# Reading a nanobody interface on a DUF465 protein

The surface this nanobody covers is mostly helical, with leucines and a phenylalanine set among charged and polar side chains. It belongs to the target, a DUF465 domain-containing protein from Fundidesulfovibrio.

Target sequence: MFSWIVKRFKNLVSLRRQARDTAPAAFLDLSREMRELAEIAARVWPEEPAFQERVRGIREEMDQLDQLTAKPEFRMLPLKKRLELRESLIHSKTQLMDTVSTAPSPTSRPQ

Starting nanobody: QVQLQESGGGLVQAGGSLRLSCAVSGSTSNIYAYDWYRQAPGKQRELVASLLLSRRTNYADSVKGRFTITRDNAKNTVYLQMNSLKPEDTAVYYCHADRLGDGGTVADEEYWGQGTQVTVSS

Modelled complex:
């Protein structure tokens, strides 16, 4: 009986945490972080076409995300779908961070 | 409303390549995921590749490294590049999209294309 009660409380805490992490506000925070990271990437590599193209793509994708999260219907999406969207954004953020941190520094090249 | 139309299927020899196209029309701004499914005769339909918003991709183990899903935003077209094709890849391939509903009681809408046949001969 106590084990069942503890398991029920853990499940409720997990669901509440997941609902918070997939609310519109959480996606707006991720969108802002992605735009900021994209701006850093654009300044670190101003003459790298691949980074500049990716930065433009990120801005377009985050504009679409912001529009989706502003709709009342967004909260009605199944939790599973909202979690998948969240994981996609975190994955993309991690990849962009790794790309920026592994890029050669412009100041380390001959001028 | 969204319409999906596949093209590019056909007959190809093992080891060959094909590129499937899925033309997407209608109200596309609410689409948050695109997928390719396939169904061989007598088998259940299986997910082959998915492309989520922010370009994250996932692949079935049986096609990983051989198939690539991409999207061309300017053309509103989703592609499946299929390389190193095997007879086991023979199936009808379906384009699929997940869309956020507009003001209705259904928030999560799904759309399917009609399918395109891919036949890989040995």
């Amino acid at each position: 009986m106590f084990s069942w009660i503890v398991k029920r409380f853990k499940n409720l805490v997990s669901l509440r945490r997941q609902a918070r992490d997939t609310a519109p506000a959480a996606f707006l925070d991720l969108s802002r972080e992605m735009r900021e990271l994209a701006e850093i990437a654009a300044r670190v590599w101003p003459e790298e076409p691949a980074f500049q193209e990716r930065v433009r793509g990120i801005r377009e994708e985050m504009d679409q995300l912001d529009q989706l999260t502003a709709k009342p219907e967004f909260r009605m999406l199944p939790l599973k779908k909202r979690l998948e969207l969240r994981e996609s954004l975190i994955h993309s953020k991690t990849q962009l961070m790794d790309t920026v941190s592994t890029a050669p520094s412009p100041t380390s090249r001959p001028q | 409303q969204v319409q999906l139309q596949e093209s590019g299927g056909g007959l190809v020899q093992a080891g060959g390549s094909l590129r499937l196209s899925c033309a997407v029309s209608g109200s596309t701004s609410n689409i948050y995921a695109y997928d390719w499914y396939r169904q061989a005769p007598g088998k259940q339909r299986e997910l082959v590749a998915s492309l989520l918003l922010s370009r994250r991709t996932n692949y079935a183990d049986s096609v990983k490294g051989r198939f690539t899903i991409t999207r061309d935003n300017a053309k509103n077209t989703v592609y499946l590049q299929m390389n190193s094709l095997k007879p086991e890849d023979t199936a009808v391939y379906y384009c699929h999209a997940d869309r956020l509903g507009d003001g209705g009681t259904v928030a999560d809408e799904e759309y399917w294309g009609q399918g395109t046949q891919v036949t890989v001969s040995s």

Numbering runs sequentially along each chain, without an antibody numbering scheme. At the start, the binder's CDR1 loop lies against target residues including Gln64, Leu68 and Leu77, CDR2 reaches from Glu61 to Ser92, and CDR3 covers the stretch from Leu68 to Lys81.

Every structure and outcome here comes from computation, and no affinity has been measured. All replacements are in the binder, and each variant is compared with the working design, the best one so far.

## Proline in place of Asp102

With proline in place of Asp102, predicted engagement of the target wanes. This CDR3 aspartate forms a salt bridge with the target's Lys71, whereas the variant cannot be placed reliably. Proline removes the charge and restricts the backbone, and either could matter. The working design stays.

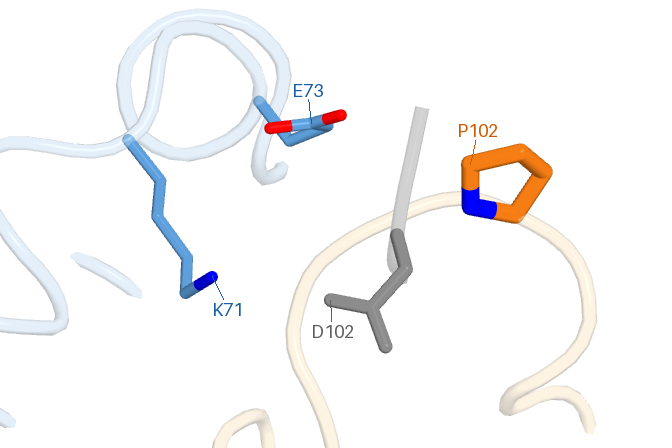
Proline in place of Asp102, overlaid on the earlier pose near target Lys71 and Glu73, with the old side chain gray, the new one orange and target residues blue. The close-ups each come from a single predicted structure, whose polar contacts are dashed; the text counts only contacts that most of the models share.

## Glutamate in place of Tyr32

The thing to know about glutamate in place of Tyr32 is that it weakens the predicted interaction. The CDR1 tyrosine rests against the target's Leu77, Lys81 and Leu85, and no dependable arrangement emerges without it. A carboxylate probably makes a poor cover for those leucines, so tyrosine remains.

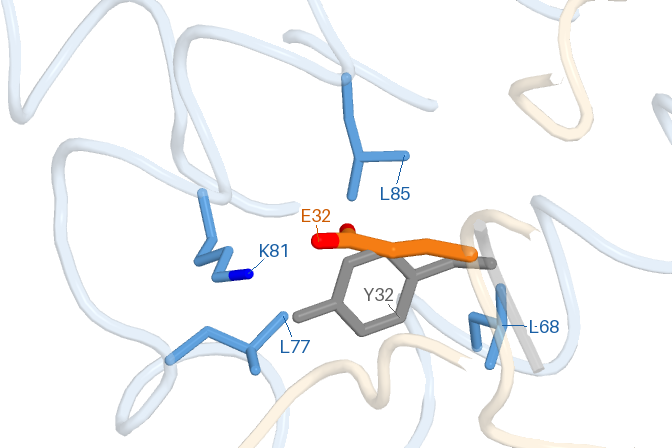
Glutamate in place of Tyr32, overlaid on the earlier pose near target Leu68, Leu77, Lys81 and Leu85.

## Lysine in place of Leu100, aspartate in place of Gly101

For lysine in place of Leu100 with aspartate in place of Gly101, the predicted verdict is unfavorable. In CDR3, Leu100 nestles among the target's Leu68, Lys71, Glu73, Phe74 and Leu77, while Gly101 only grazes Glu73. The variant's position is uncertain. Burying lysine among nonpolar groups could be costly, but the two effects cannot be separated. Neither is kept.

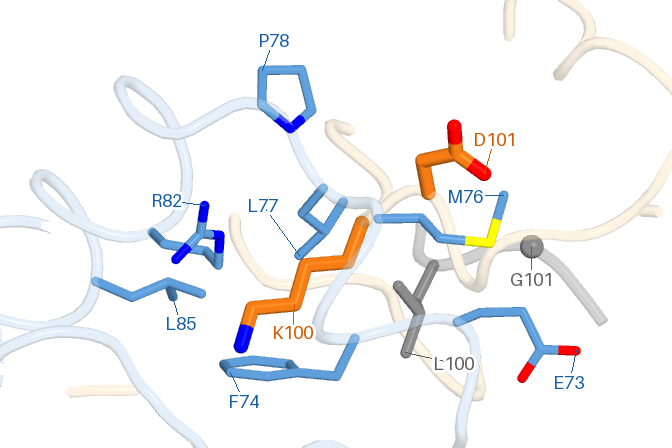
Lysine in place of Leu100 and aspartate in place of Gly101, overlaid on the earlier pose near target Glu73, Phe74 and Leu77.

## Leucine in place of Arg56, serine in place of Gly103

The variant with leucine in place of Arg56 and serine in place of Gly103 is a keeper, predicted to bind better. In CDR2, arginine lies against the target's Ser88 and His91, whereas leucine meets Ser88 and Leu89, a plausible hydrophobic match. In CDR3, Ser103 gives up glycine's backbone hydrogen bond to target Glu73 and finds no lasting partner.

The interface also shifts. Binder Tyr32 trades target Lys81 and Leu85 for Leu68, which binder Asn30 releases. Binder Leu53 picks up target Leu85, and binder Ser54 hydrogen-bonds to target Gln64. Credit belongs to the pair, and both enter the working design.

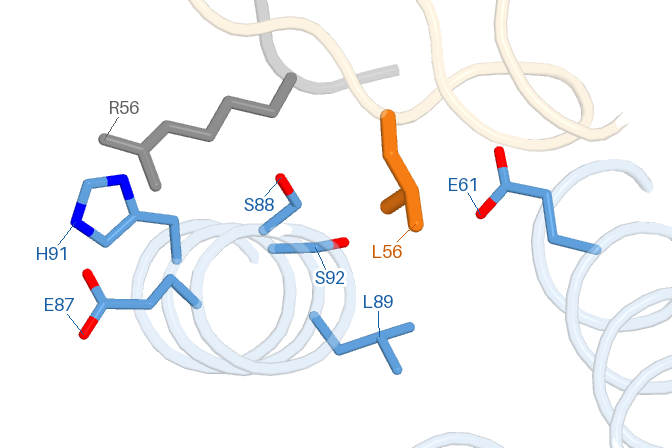
Leucine in place of Arg56, with target Ser88, Leu89 and His91.

## Histidine in place of Arg55, phenylalanine in place of Leu56

Modelled engagement falls with histidine in place of Arg55 and phenylalanine in place of Leu56. Arginine's salt bridge to the target's Glu61 becomes a hydrogen bond, and its contact with target Gly57 disappears. Phenylalanine retains target Ser88 and Leu89 and adds Glu61 and Ser92. Those extra contacts may not repay the lost charge pairing, or the ring may fit poorly. Both are set aside.

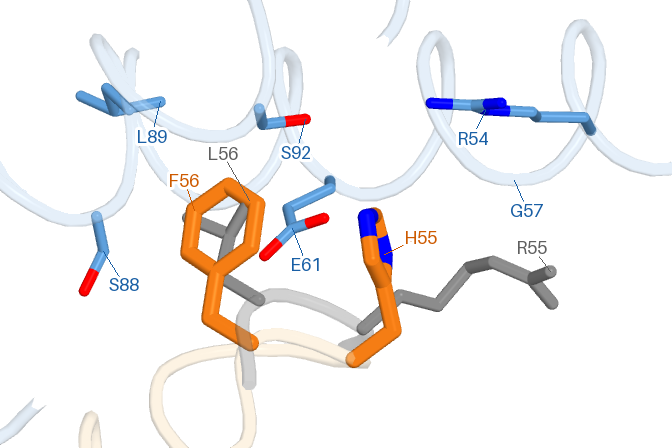
Histidine in place of Arg55 and phenylalanine in place of Leu56, with target Gly57, Glu61, Ser88, Leu89 and Ser92.

## Serine in place of Leu53, asparagine in place of Ser54

Serine in place of Leu53, together with asparagine in place of Ser54, greatly weakens the predicted interaction. In CDR2, Leu53 spans the target's Leu65 and Leu85, and Ser54 hydrogen-bonds to Gln64. The variant settles into no trustworthy orientation. Lost hydrophobic cover is a likely cause, though asparagine may contribute, and neither goes forward.

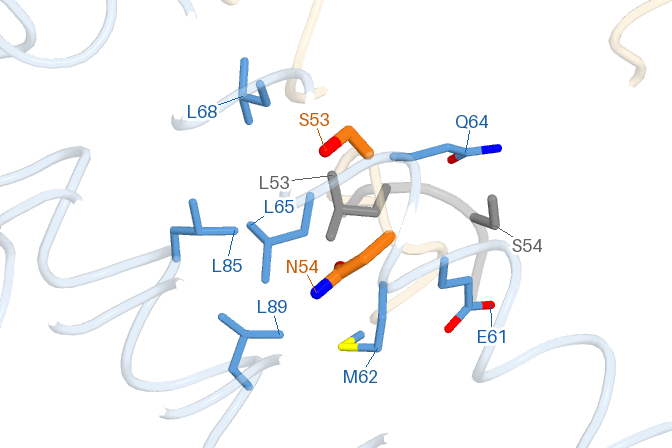
Serine in place of Leu53 and asparagine in place of Ser54, with target Gln64, Leu65 and Leu85.

## Aspartate in place of Gly101

Looking at aspartate in place of Gly101 alone, the computed verdict is strongly unfavorable. Glycine's faint contact with target Glu73 hardly explains this, and the variant offers no reliable structure to inspect. The loop may need glycine's flexibility, or the acid may repel Glu73. The earlier loss with Lys100 therefore cannot be pinned on lysine. Glycine stays.

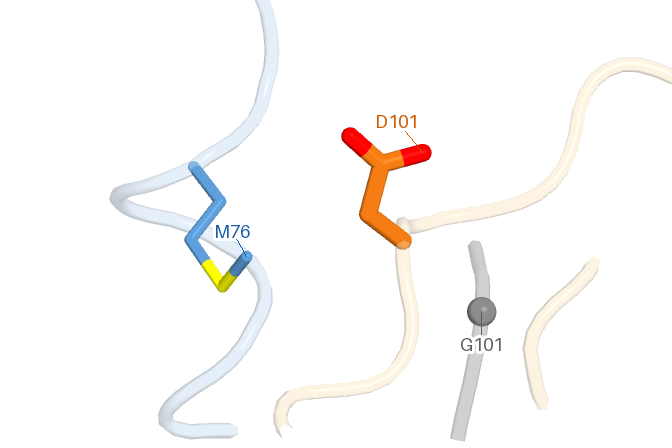
Aspartate in place of Gly101, with target Met76.

## Serine in place of Asp102

The variant with serine in place of Asp102 earns its place, with better predicted binding. By now the aspartate has lost its salt bridge and only brushes target Glu73, as does serine. Removing an acid near another acid may help, and serine does so without proline's backbone restriction. Elsewhere, binder Leu53 gains target Glu61, and binder Ser54 exchanges its bond to Gln64 for a backbone hydrogen bond to Glu61. Ser102 joins the working design.

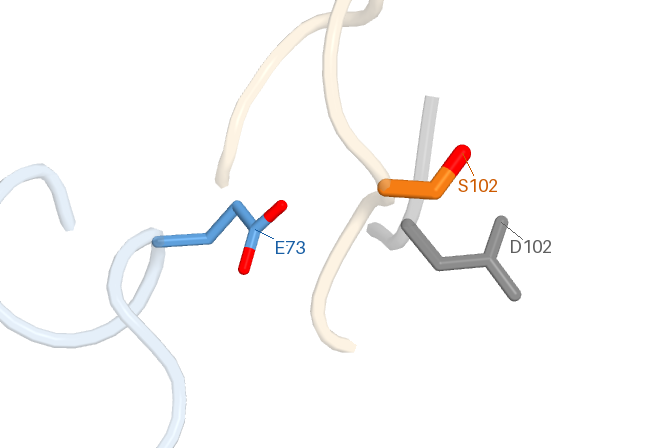
Serine in place of Asp102, with target Glu73.

## Methionine in place of Leu52, lysine in place of Ser54

With methionine in place of Leu52 and lysine in place of Ser54, predicted engagement persists about unchanged. Methionine, also nonpolar, preserves leucine's contacts with the target's Glu84 and Leu85. Lysine keeps the backbone bond to target Glu61, rests against it, and adds a backbone bond to Gln64 and a salt bridge to Glu60. Binder Arg55 also meets target Arg54. Exposed salt bridges often yield little, which may apply here. The working design is unchanged.

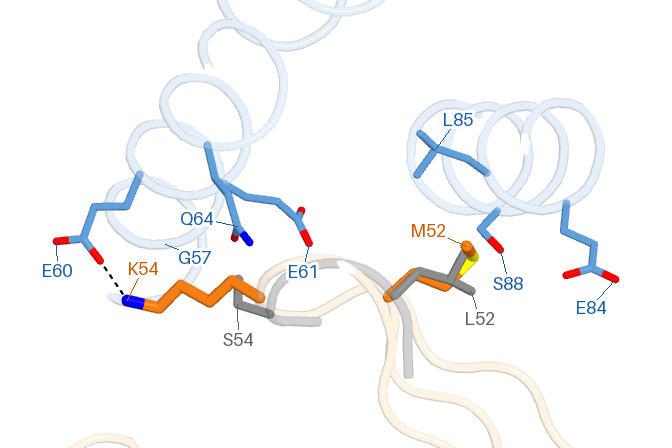
Methionine in place of Leu52 and lysine in place of Ser54, with target Glu60, Glu61, Gln64, Glu84 and Leu85.

## Aspartate in place of Tyr32, tyrosine in place of Leu56

What matters about aspartate in place of Tyr32 with tyrosine in place of Leu56 is that the predicted interaction weakens sharply. Tyr32 covers the target's Leu68 and Leu77, while Leu56 contacts Glu61, Ser88 and Leu89. The variant cannot be positioned with confidence. The result echoes the earlier acid at binder position 32, though added bulk at 56 could share the blame. Both are discarded.

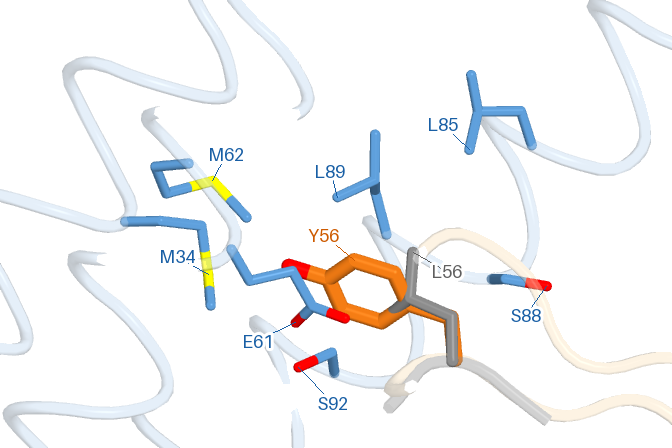
Tyrosine in place of Leu56, overlaid on the earlier pose near target Glu61, Ser88 and Leu89.

## Arginine in place of Gly104, leucine in place of Asp108

For arginine in place of Gly104 with leucine in place of Asp108, the predicted verdict is favorable. Glycine has no persistent partner, whereas arginine leans on the target's Pro72. Asp108, no longer salt-bridged, touches target Leu77 and Pro78, and leucine holds both and adds Lys81. A nonpolar side chain plausibly suits these neighbors, including lysine's hydrocarbon stem. Either CDR3 replacement could supply the gain, and both are carried forward.

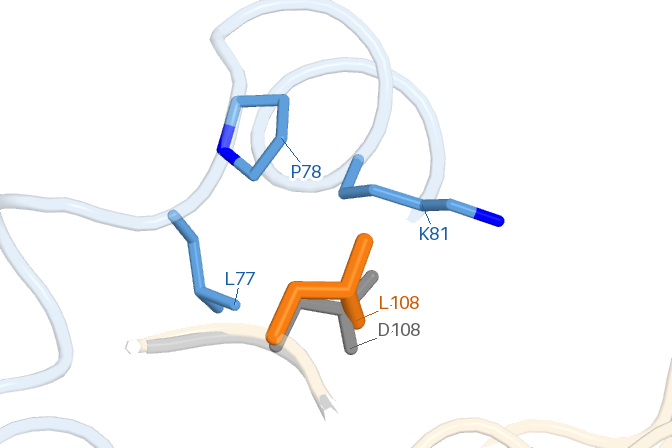
Leucine in place of Asp108, with target Leu77, Pro78 and Lys81.

## Tryptophan in place of Arg55, isoleucine in place of Leu56

The variant with tryptophan in place of Arg55 and isoleucine in place of Leu56 is one to drop, with far worse predicted binding. Tryptophan still touches the target's Glu61 and reaches Met62 and Leu89, but lacks arginine's backbone bond to Glu61. Isoleucine keeps Ser88 and Leu89 while losing Glu61. Binder Leu53 and Ser54 also lose a contact and a backbone bond to that glutamate, suggesting that the pair loosens CDR2's hold there.

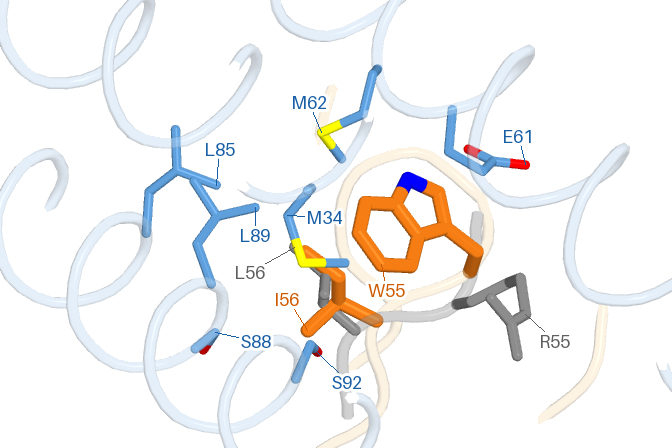
Tryptophan in place of Arg55 and isoleucine in place of Leu56, with target Glu61, Met62, Ser88 and Leu89.

## Asparagine in place of Leu56

Predicted engagement declines with asparagine in place of Leu56. Asparagine hydrogen-bonds to the target's Glu61 and Ser88 but abandons Leu89. Binder Ser54 and Arg55 lose their backbone bonds to Glu61, although Arg55 gains target Ile58. This single replacement suggests that leucine's nonpolar fit is worth more than the new polar bonds, and leucine stays.

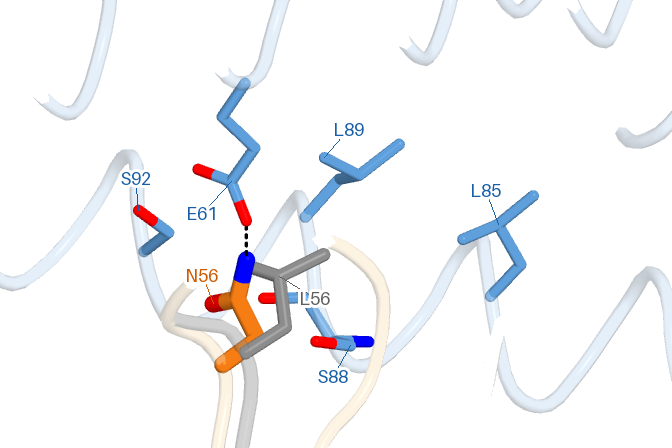
Asparagine in place of Leu56, with target Glu61, Ser88 and Leu89.

## Glutamate in place of Arg55, phenylalanine in place of Ala107

Glutamate in place of Arg55, combined with phenylalanine in place of Ala107, severely weakens the modelled interaction. Arg55 lies against the target's Glu61, and Ala107 in CDR3 touches Met76. No convincing complex emerges for the variant. Repulsion between glutamates or crowding by the ring could be responsible, and neither replacement is adopted.

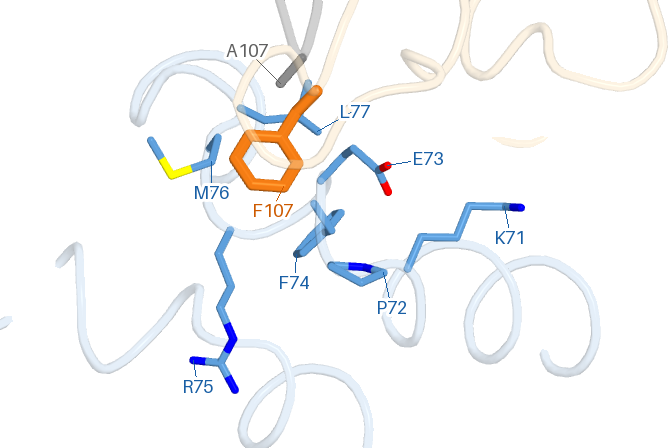
Phenylalanine in place of Ala107, overlaid on the earlier pose near target Phe74, Met76 and Leu77.

## Glutamine in place of Ser54

Looking at glutamine in place of Ser54, the predicted verdict is neutral. Glutamine retains the backbone bond to target Glu61, swaps serine's other hydrogen bond there for simple contact, and bonds to Gln64, which binder Leu53 now touches too. The exchanges seem to balance, so serine remains.

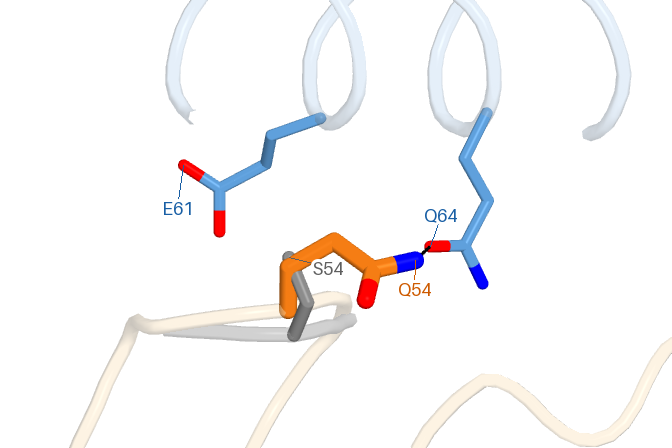
Glutamine in place of Ser54, with target Glu61 and Gln64.

## Lysine in place of Tyr32, glutamate in place of Leu52

The variant with lysine in place of Tyr32 and glutamate in place of Leu52 is set aside, as it is expected to bind far worse. Tyr32 covers the target's Leu68 and Leu77, and Leu52 covers Leu85. The variant's placement is unresolved. Both replacements bring charge to nonpolar surface, a likely penalty that cannot be divided between them.

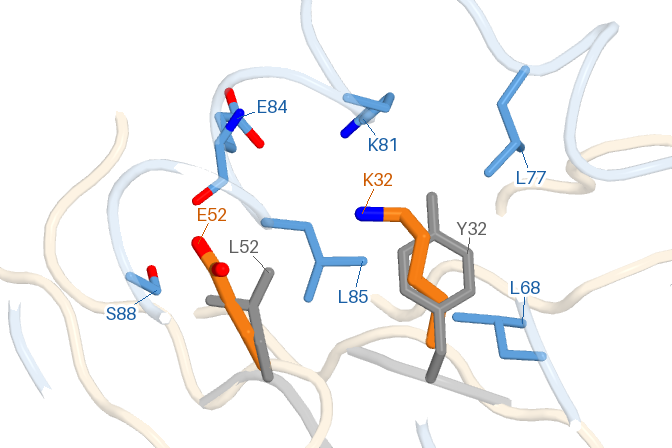
Lysine in place of Tyr32 and glutamate in place of Leu52, overlaid on the earlier pose near target Leu68, Leu77 and Leu85.

## The final design and the target's preferences

The best design carries leucine in place of Arg56, serine in place of both Asp102 and Gly103, arginine in place of Gly104, and leucine in place of Asp108. Its predicted binding is far better than the starting nanobody's, with moderate confidence in the interface.

Final sequence: QVQLQESGGGLVQAGGSLRLSCAVSGSTSNIYAYDWYRQAPGKQRELVASLLLSRLTNYADSVKGRFTITRDNAKNTVYLQMNSLKPEDTAVYYCHADRLGSSRTVALEEYWGQGTQVTVSS

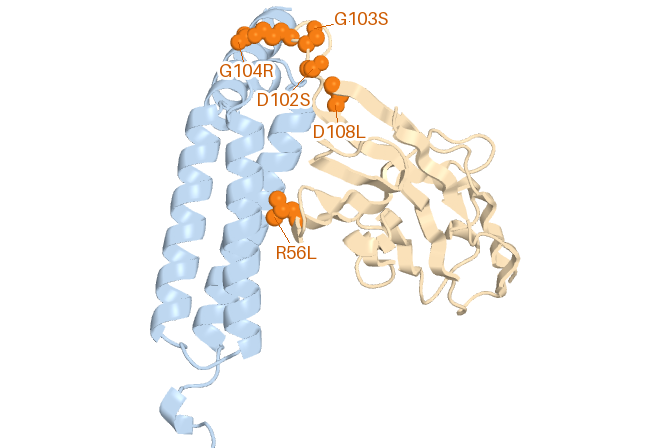
The whole final complex, with the target pale blue, the binder pale orange and side chains that differ from the start as orange spheres.

The predictions favor nonpolar cover for the target's leucines: binder Tyr32 over Leu68 and Leu77, Leu52 and Leu53 around Leu65 and Leu85, Leu56 against Leu89, and Leu100 among Leu68, Phe74 and Leu77. Binder Leu108 and Arg104, tested only together, extend contact to target Pro78 and Pro72.

Polar contacts accompany this core. Binder Ser54 and Arg55 hold target Glu61 through backbone hydrogen bonds, and position 54 also accommodates glutamine, or lysine alongside Met52. Binder Asn58 bonds to target Ser88 and binder Asp98 pairs with target Lys81, though neither is varied.

In the binder, the predictions favor glycine at 101 and serine at 102, and argue against aspartate at 101, proline at 102, charge at 32 and asparagine at 56. Paired replacements add more tentative warnings against losing Arg55, placing rings at 56, or making 52, 53 or 100 polar. Extra contacts alone do not ensure a better prediction, and side chains that match the target's nonpolar surface while preserving the hold on its Glu61 appear to fare best.